# Antibody Fv variants against a TopBP1 BRCT domain

The target was a BRCT domain of DNA topoisomerase 2-binding protein 1-A from Xenopus laevis.

Target sequence: IAEGAFSGWKVILNVDQTKEPGFKRLLQSGGAKVFAGHSSPLFKEASHLFADFSKLKPDEPRVNVAEAAAQGVNCLKPEYIADYLMKELPPPMNNYCL

Starting Fv, numbered sequentially along each chain: VH: QVQLVQSGAEVKKPGASVKVSCKGSGYDFEFNVYHWVRQAPGQRLEWIGEILDIIDVPYYNQKFKGRVTLTVDISASTAYMELSSLRSEDTAVYYCARQIARRGLIRRLDVWGQGTLVTVSS VL: DVVMTQSPLSLPVTPGEPASISCRSSQSLLYSDGNNILNWYLQKPGQSPQLLIYGASNRFSGVPDRFSGSGSGTDFTLKISRVEAEDVGVYYCMQQFQRPLTFGQGTKVEIK

A model of the two together, with the target as the first chain:
């Protein structure tokens, strides 16, 4: 991928644990910072949060999206990353809100 | 040499499922989108969906949502399409095709598999 | 959905003659970066489709220069300056501007 495609992104992930390494590798290869975990202290530093609760086991912790959004984090479906990467210009975030 | 090799032809009864594989070789496996397209006899090509391999994010044509599942096994460089609740109208040649996932690159399906005939008959 | 309409649907050609295929979309395919997300494919008899032209006018690697694409917005043209026997098959335009991706009906090019 183009170097710096995700430059300036500081990302919280709450996705299926078996998929998380792929997300991390993709985002980091494009210059993003990817946090370990999704605890609430991270919300003041993060720019983006990507979650897919439908893929989580019932007992897996779920990040508080409302709290993150209230602190200005762009809380989006994982589809945003794929479309952002594949399209010539960034897609509108409103179509991907959690 | 860049290629996509699909699994062999299938004959199915209505109501069954089919899973078609698409194995890629001869290229870097980072950041590829696998598309699935079908062609029924006498009909135009029809897009089924796509999946970005490294994060396993699928997009489906709404016509097939609920009946199609796209997956990828990145370690085997293989994409899969599973279509359930088959009907006679699903008789078609199913193709996989590759798009390089690179921001700023004009989108295109640059490599196609050889096609897999799926016949649905009672 | 974006409707793609090709004409003609059948195009018998004498070898060495030019051929021209029209493709019209139901909405503009001009993306905000200035590129038209319109691609052309050839499906030779018994084969899978192969990419000829991407972004309306860019020849894909290995495609002979007798193939050219033009157009913008909603109207696109594929031209073959001198048809050869190996050019027979069905030509499709396809938009990848928005999902679902959609194809034209196809234009069957054959030798008279």
């Amino acid at each position: 991928i183009a170097e710096g495609a995700f430059s300036g992104w500081k990302v919280i992930l709450n996705v299926d644990q078996t998929k998380e390494p792929g997300f991390k590798r993709l985002l980091q290869s494009g210059g993003a910072k990817v946090f370990a975990g999704h605890s609430s202290p991270l919300f003041k530093e993060a720019s983006h949060l990507f979650a897919d609760f439908s893929k989580l086991k019932p007992d897996e912790p779920r990040v508080n999206v409302a709290e993150a959004a209230a602190q200005g984090v762009n809380c989006l479906k994982p589809e945003y990353i794929a479309d952002y990467l594949m399209k010539e210009l960034p897609p509108p975030m409103n179509n991907y809100c959690l | 040499q860049v290629q996509l090799v699909q699994s062999g032809a299938e004959v199915k009864k209505p109501g069954a499922s089919v899973k078609v594989s698409c194995k890629g070789s001869g290229y870097d496996f980072e950041f590829n989108v696998y598309h699935w397209v079908r062609q029924a006899p006498g009909q135009r090509l029809e897009w089924i969906g796509e999946i970005l391999d490294i994060i396993d994010v699928p997009y489906y044509n709404q016509k097939f949502k609920g009946r199609v599942t796209l997956t990828v096994d990145i370690s085997a460089s293989t994409a899969y399409m599973e279509l359930s609740s088959l009907r006679s109208e699903d008789t078609a040649v199913y193709y996989c095709a590759r798009q390089i996932a690179r921001r700023g690159l004009i989108r295109r399906l640059d490599v196609w598999g050889q096609g897999t005939l799926v016949t649905v008959s009672s | 959905d974006v409707v793609m309409t090709q004409s003609p649907l059948s195009l018998p050609v004498t070898p060495g003659e030019p051929a021209s295929i029209s493709c019209r979309s139901s909405q503009s395919l001009l993306y905000s970066d200035g590129n038209n997300i319109l691609n052309w494919y050839l499906q030779k008899p018994g084969q899978s489709p192969q990419l000829l032209i991407y972004g309306a006018s860019n020849r894909f690697s290995g495609v002979p220069d007798r193939f050219s694409g033009s157009g913008s917005g909603t109207d696109f043209t594929l031209k073959i300056s001198r048809v050869e026997a190996e050019d027979v098959g069905v030509y499709y335009c396809m938009q990848q501007f928005q999902r679902p991706l959609t194809f034209g009906q196809g234009t069957k090019v054959e030798i008279k």

All structures and effects on binding were computed from models of the complex, and none was measured.

## Heavy CDR-H2 and light CDR-L1

The heavy Asp56Glu mutation raised predicted affinity above that of the starting design. The aspartate had rested against target Lys19 and formed a salt bridge with it, whereas the longer glutamate only grazed that lysine. Elsewhere, heavy Arg102 gained a contact with target Ala2. The weaker local contact did not explain the improvement. Heavy Glu56 was carried forward.

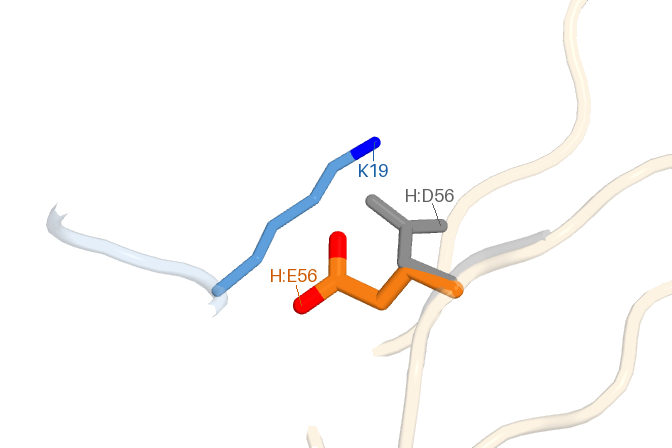
Heavy Asp56Glu beside target Lys19, with the old side chain in gray, the new one in orange and the target residue in blue. These views use one predicted model apiece and draw its polar contacts as dashes; the text follows the consensus of the predictions, so the two can differ.

With light Tyr31Glu and Ser32Pro introduced together, predicted affinity was higher than in the best design so far. The tyrosine had lain against target Glu88 and hydrogen-bonded to the backbone of Leu89; the glutamate merely brushed target Lys87. The proline settled against target Leu89, which the serine had scarcely reached, while heavy Arg102 lost its contact with target Ala2. A nonpolar proline ring plausibly suited the leucine, but neither mutation was tested alone. Both were retained.

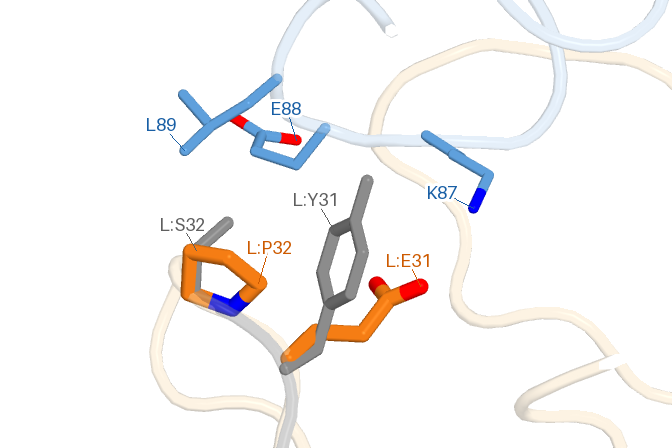
Light Tyr31Glu and Ser32Pro with target Lys87, Glu88 and Leu89.

Light Leu29Val left predicted affinity about the same. Neither side chain made a persistent contact with the target, so shortening this hydrophobic residue probably mattered little to the interface. The leucine was kept.

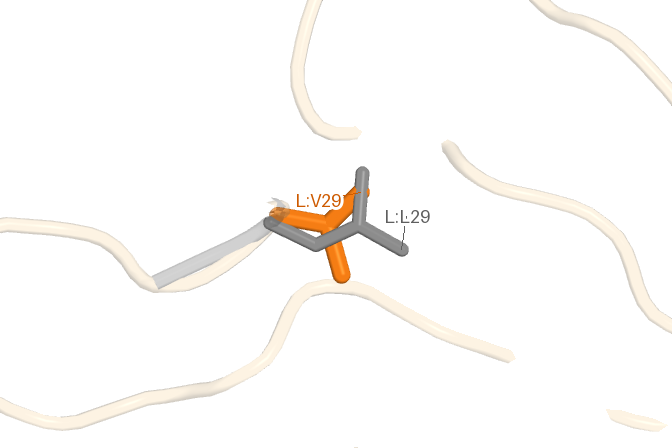
Light Leu29Val, with no target residue near enough to be drawn.

For heavy Ile54Leu, predicted affinity was essentially unchanged. Both isomers lay against target Gly22 and Leu26, suggesting that this nonpolar helical surface accepted either branching pattern. New contacts from heavy Phe31 to target Ile1 and Ser29, and from heavy Arg102 to target Ile1, brought no evident benefit. The mutation was not adopted.

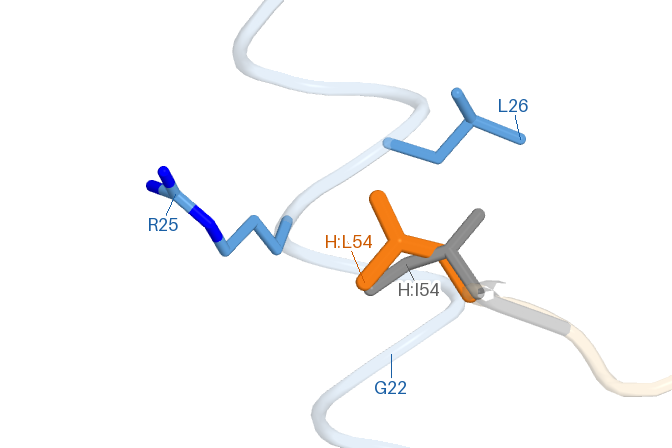
Heavy Ile54Leu with target Gly22, Arg25 and Leu26.

In the heavy Asp53Ala mutant, predicted affinity rose. Neither residue engaged the target steadily, but heavy Phe31 now reached target Ile1 and heavy Arg102 reached target Ala2. The effect was presumably indirect: removing a charge amid the hydrophobic heavy residues Leu52, Ile54 and Ile55 may have helped the loop settle against the target. This mutant became the best design so far.

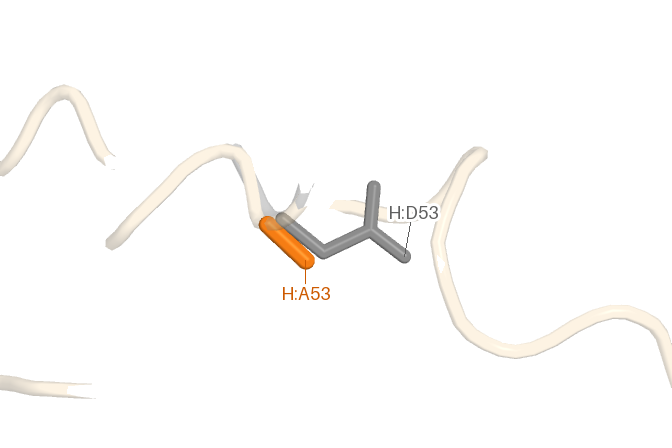
Heavy Asp53Ala, with no target residue close enough to be shown.

## The heavy-chain loops at the target helices and N terminus

Heavy Ala101Ile made predicted affinity fall sharply. The alanine had touched target Met86, and the isoleucine reached Leu85 as well. However, heavy Tyr59 lost its packing against target Ala82 and Asp83, and heavy Arg102 separated from target Ala2. The β-branched side chain may have gained its local contact at the expense of the fit of neighbouring residues. Alanine was retained.

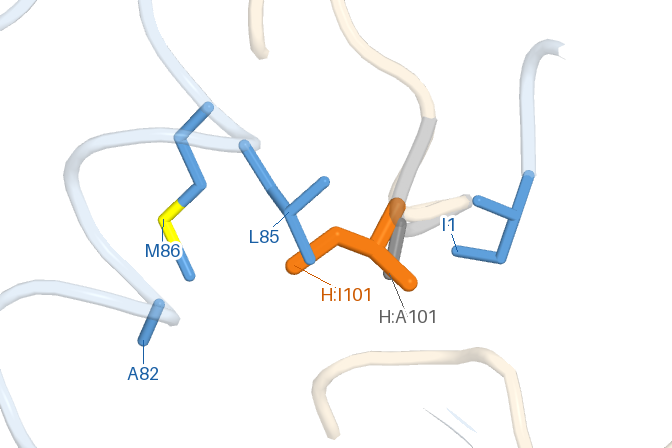
Heavy Ala101Ile with target Ile1, Ala82, Leu85 and Met86.

The heavy Val57Ile mutant had about the same predicted affinity as the best design so far. Isoleucine covered target Pro78 and Glu79 as valine had, so its extra carbon found no new partner. Packing was lost between heavy Tyr59 and target Asp83 and between light Pro32 and target Leu89, but light Asp33 also no longer sat close to the like charge of target Glu88. These shifts may have offset one another, and valine stayed.

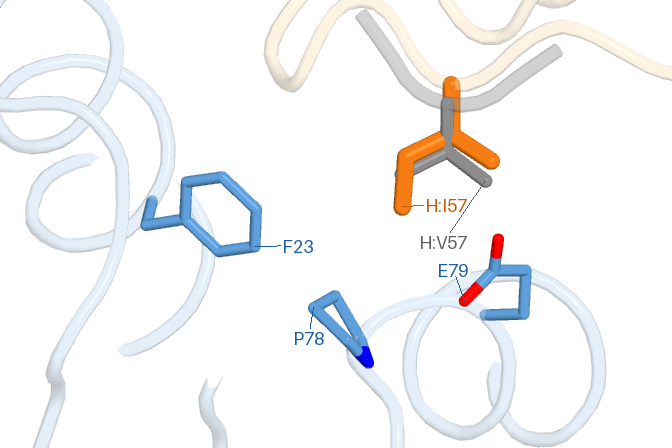
Heavy Val57Ile with target Phe23, Pro78 and Glu79.

With heavy Ile55Tyr, predicted affinity was far lower. The isoleucine had nestled among target Phe23, Leu26 and Ile81, a hydrophobic patch formed by neighbouring helices. The mutant could not be placed reliably on the target, so its contacts were unknown. A rigid ring with a polar hydroxyl probably fitted this patch poorly, and the mutation was discarded.

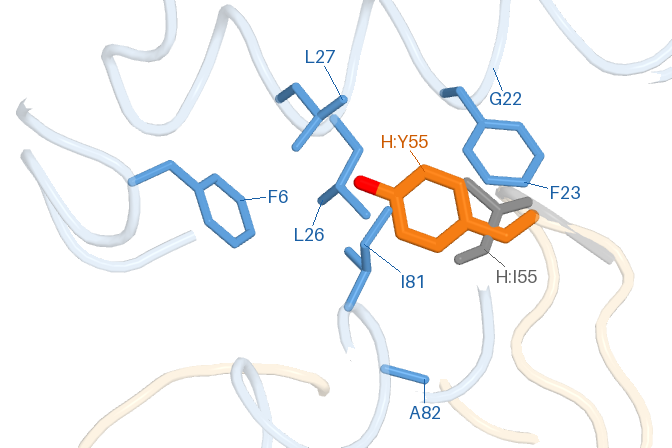
Heavy Ile55Tyr laid onto the earlier design's pose, with target Phe6, Gly22, Phe23, Leu26, Leu27, Ile81 and Ala82.

Heavy Arg102Trp lowered predicted affinity. Arginine had stretched along target Ile1 and Ala2, while tryptophan touched only Ile1. A long, flexible side chain may have followed this N-terminal segment better than a stiff indole could. The arginine was kept.

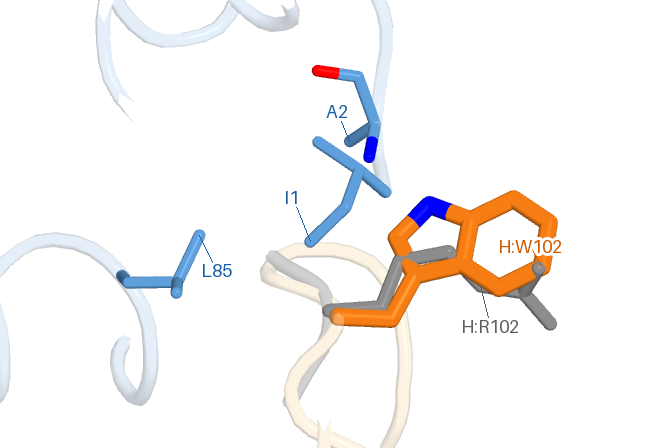
Heavy Arg102Trp with target Ile1, Ala2 and Leu85.

After the heavy Arg107Tyr mutation, predicted affinity fell steeply. Tyrosine pressed against target Met86 and Lys87, which arginine had only skimmed. At the same time, heavy Arg103 lost its hydrogen bond to the backbone of target Glu88, and heavy Arg102 lost target Ala2. The ring may have disturbed the rest of CDR-H3. Charge could also have mattered, since heavy Arg107 had formed a salt bridge with target Glu88 in the starting design. The mutant was set aside.

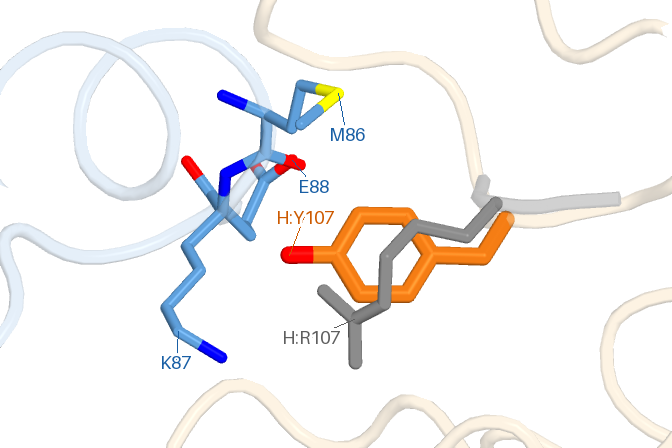
Heavy Arg107Tyr with target Met86, Lys87 and Glu88.

Combining heavy Ile54Gln with heavy Ala101Val gave a much lower predicted affinity. Beforehand, the isoleucine had contacted target Gly22, Arg25 and Leu26, and the alanine had contacted target Met86; afterwards, no dependable arrangement of the complex emerged. A polar amide on a largely nonpolar surface, a β-branched residue at heavy position 101, or both could have been responsible. Neither mutation was kept.

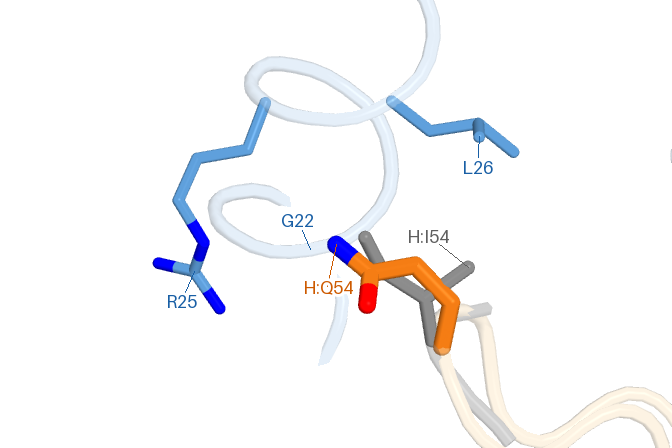
Heavy Ile54Gln with target Gly22, Arg25 and Leu26.

For heavy Ala101Trp, predicted affinity was lower than in the best design so far. The tryptophan extended beyond target Met86 to Leu26, Ala82 and Leu85 and hydrogen-bonded to the Ala82 backbone, and heavy Glu56 gained a backbone hydrogen bond with target Lys19. In exchange, heavy Val33, Ile55 and Val57 lost contact with target Met86, Ile81 and Pro78, respectively. The new packing apparently did not repay what it displaced. Because tryptophan cost less than isoleucine had, shape probably mattered here as well as size. Alanine remained in place.

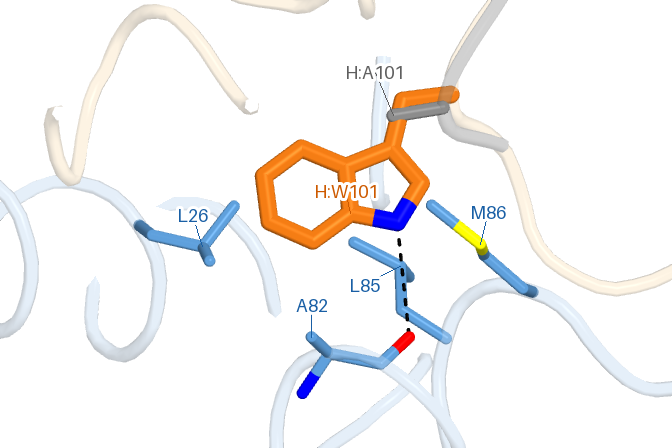
Heavy Ala101Trp with target Leu26, Ala82, Leu85 and Met86.

When heavy Ile55Trp and heavy Arg102Lys were made together, predicted affinity fell markedly. The isoleucine had occupied the patch of target Phe23, Leu26 and Ile81, and the arginine had lain along target Ile1 and Ala2. The mutant's position was too uncertain for contacts to be assigned. An oversized aromatic residue at heavy position 55 would be consistent with the tyrosine result, although a contribution from the lysine could not be excluded. Both mutations were dropped.

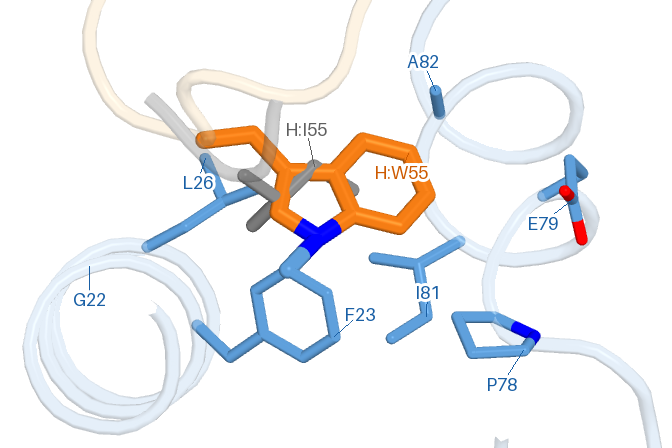
Heavy Ile55Trp with target Gly22, Phe23, Leu26, Pro78, Glu79, Ile81 and Ala82.

The heavy Arg103Glu mutant had a far lower predicted affinity. Arginine had rested on target Tyr84 and Leu85, hydrogen-bonded to the backbones of Tyr84, Lys87 and Glu88, and paired its own backbone with that of Leu85. Glutamate contacted only target Ala2, and a new contact between heavy Leu105 and target Glu88 did not compensate. Exposed carbonyls at the C-terminal end of a helix favor a positive hydrogen-bond donor, which probably explained why a carboxylate could not substitute. Arginine was retained.

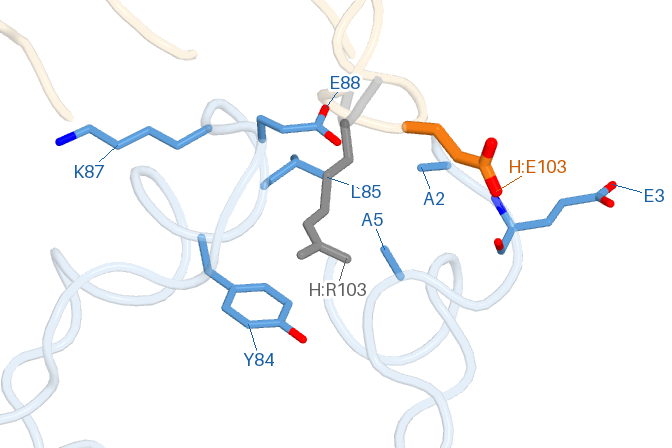
Heavy Arg103Glu with target Ala2, Glu3, Ala5, Tyr84, Leu85, Lys87 and Glu88.

## Along heavy CDR-H2

Heavy Tyr59His made little difference to predicted affinity. Tyrosine had lain across target Glu79, Ala82 and Asp83, with hydrogen bonds to the Glu79 backbone and to Asp83. Histidine kept only the packing against Glu79, and heavy Arg102 lost target Ala2. The contacts did not explain this tolerance, although exposed hydrogen bonds often add little because water competes for them. The best design so far kept its tyrosine.

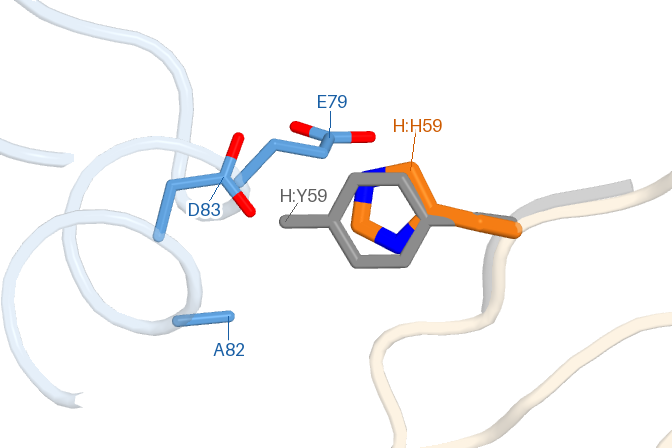
Heavy Tyr59His with target Glu79, Ala82 and Asp83.

With heavy Ile55Glu, predicted affinity fell greatly. Glutamate still touched target Phe23 and Leu26 but no longer reached Ile81. Heavy Leu52 shifted from target Ala82 to Leu26, heavy Ile54 left target Gly22, and the salt bridge between heavy Glu30 and target Arg25 broke, although heavy Phe31 gained target Ala2 and Ser29. Placing a charge in a hydrophobic patch was the likely cost, and the mutation was not carried forward.

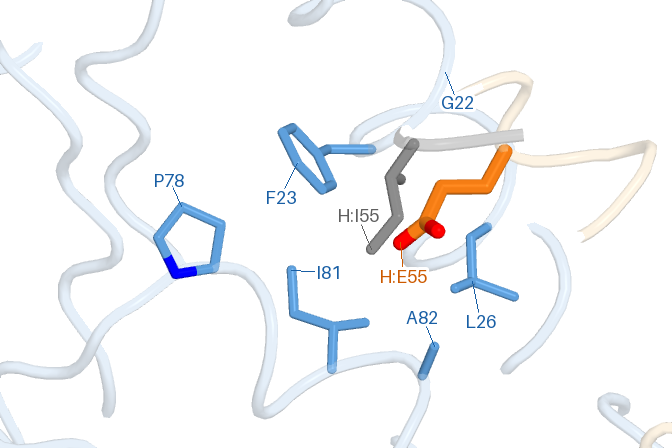
Heavy Ile55Glu with target Gly22, Phe23, Leu26, Pro78, Ile81 and Ala82.

In the heavy Leu52Val mutant, predicted affinity was much lower. Both residues contacted target Ala82, but heavy Ile55, Val57 and Tyr59 lost their respective contacts with target Ile81, Pro78 and Ala82. Heavy Glu56 gained a backbone hydrogen bond with target Lys19. The shorter, β-branched valine may have changed how the whole loop sat on the helix, despite its similar chemistry. Leucine was kept.

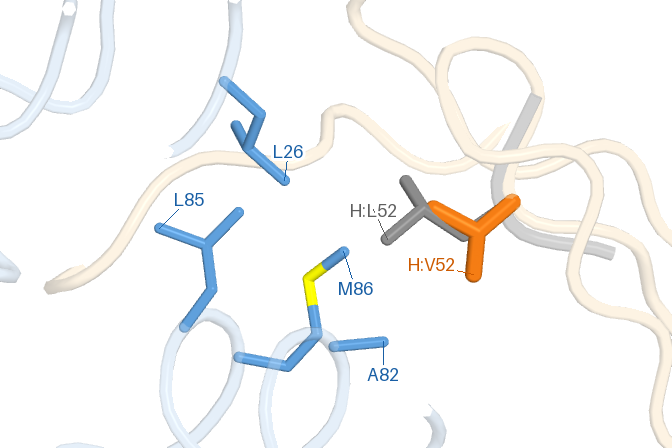
Heavy Leu52Val with target Leu26, Ala82, Leu85 and Met86.

Heavy Pro58Ile raised predicted affinity. Neither residue had a lasting contact with the target, but heavy Val57 now reached target Ala82, while heavy Tyr59 gave up its packing against target Ala82 and Asp83. Releasing the backbone constraint of proline may have let the neighbours adjust, although the contacts alone did not account for the gain. The mutation was retained.

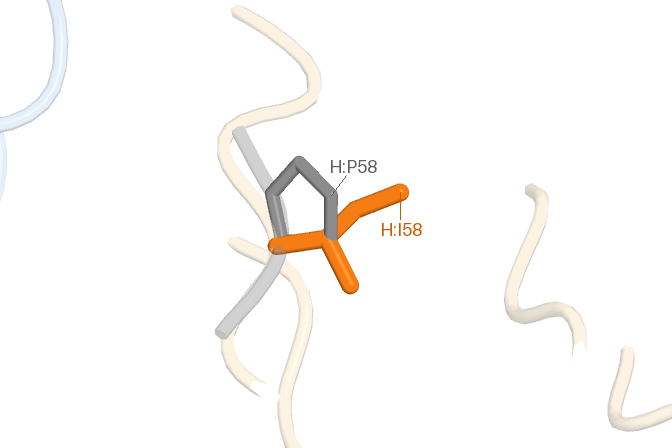
Heavy Pro58Ile, with no target residue near enough to appear.

## The whole interface

The best design overall carried heavy Asp53Ala, Asp56Glu and Pro58Ile together with light Tyr31Glu and Ser32Pro. Its predicted affinity was far higher than that of the starting design, and its interface was modelled with confidence.

Final Fv: VH: QVQLVQSGAEVKKPGASVKVSCKGSGYDFEFNVYHWVRQAPGQRLEWIGEILAIIEVIYYNQKFKGRVTLTVDISASTAYMELSSLRSEDTAVYYCARQIARRGLIRRLDVWGQGTLVTVSS VL: DVVMTQSPLSLPVTPGEPASISCRSSQSLLEPDGNNILNWYLQKPGQSPQLLIYGASNRFSGVPDRFSGSGSGTDFTLKISRVEAEDVGVYYCMQQFQRPLTFGQGTKVEIK

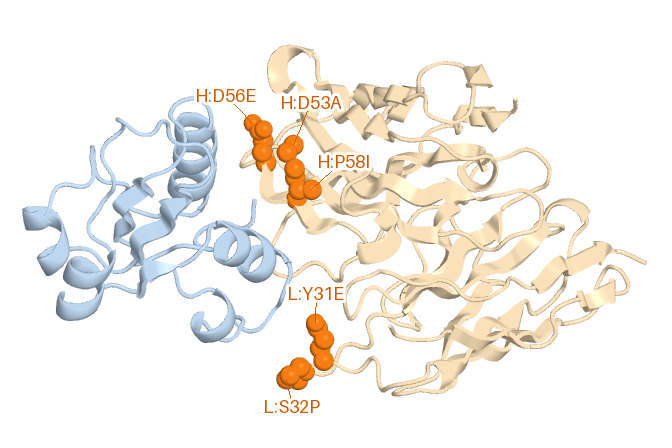
The whole final complex, with the target in pale blue, the binder in pale orange and the side chains that differ from the start as orange spheres.

The predictions favored an aliphatic CDR-H2 surface against the target helices. Heavy Ile55 on target Phe23, Leu26 and Ile81 and heavy Leu52 on target Ala82 tolerated none of the replacements tried, whereas heavy positions 54 and 57 accepted similar aliphatic residues. In CDR-H3, the preference was for a small heavy Ala101 beside target Met86 and for arginine at heavy positions 102, 103 and 107, with Arg103 donating hydrogen bonds to the target backbone at the helix end.

Gains in predicted affinity came from around this core: alanine and isoleucine at the non-contacting heavy positions 53 and 58, glutamate at heavy position 56, and the light Glu31 and Pro32 pair. The predictions argued against aromatic or acidic residues at heavy position 55, valine at 52, larger residues at 101, and aromatic or acidic replacements of the kinds tried at these CDR-H3 arginines. They also disfavored extra local packing where it cost neighbouring residues their hold on the target.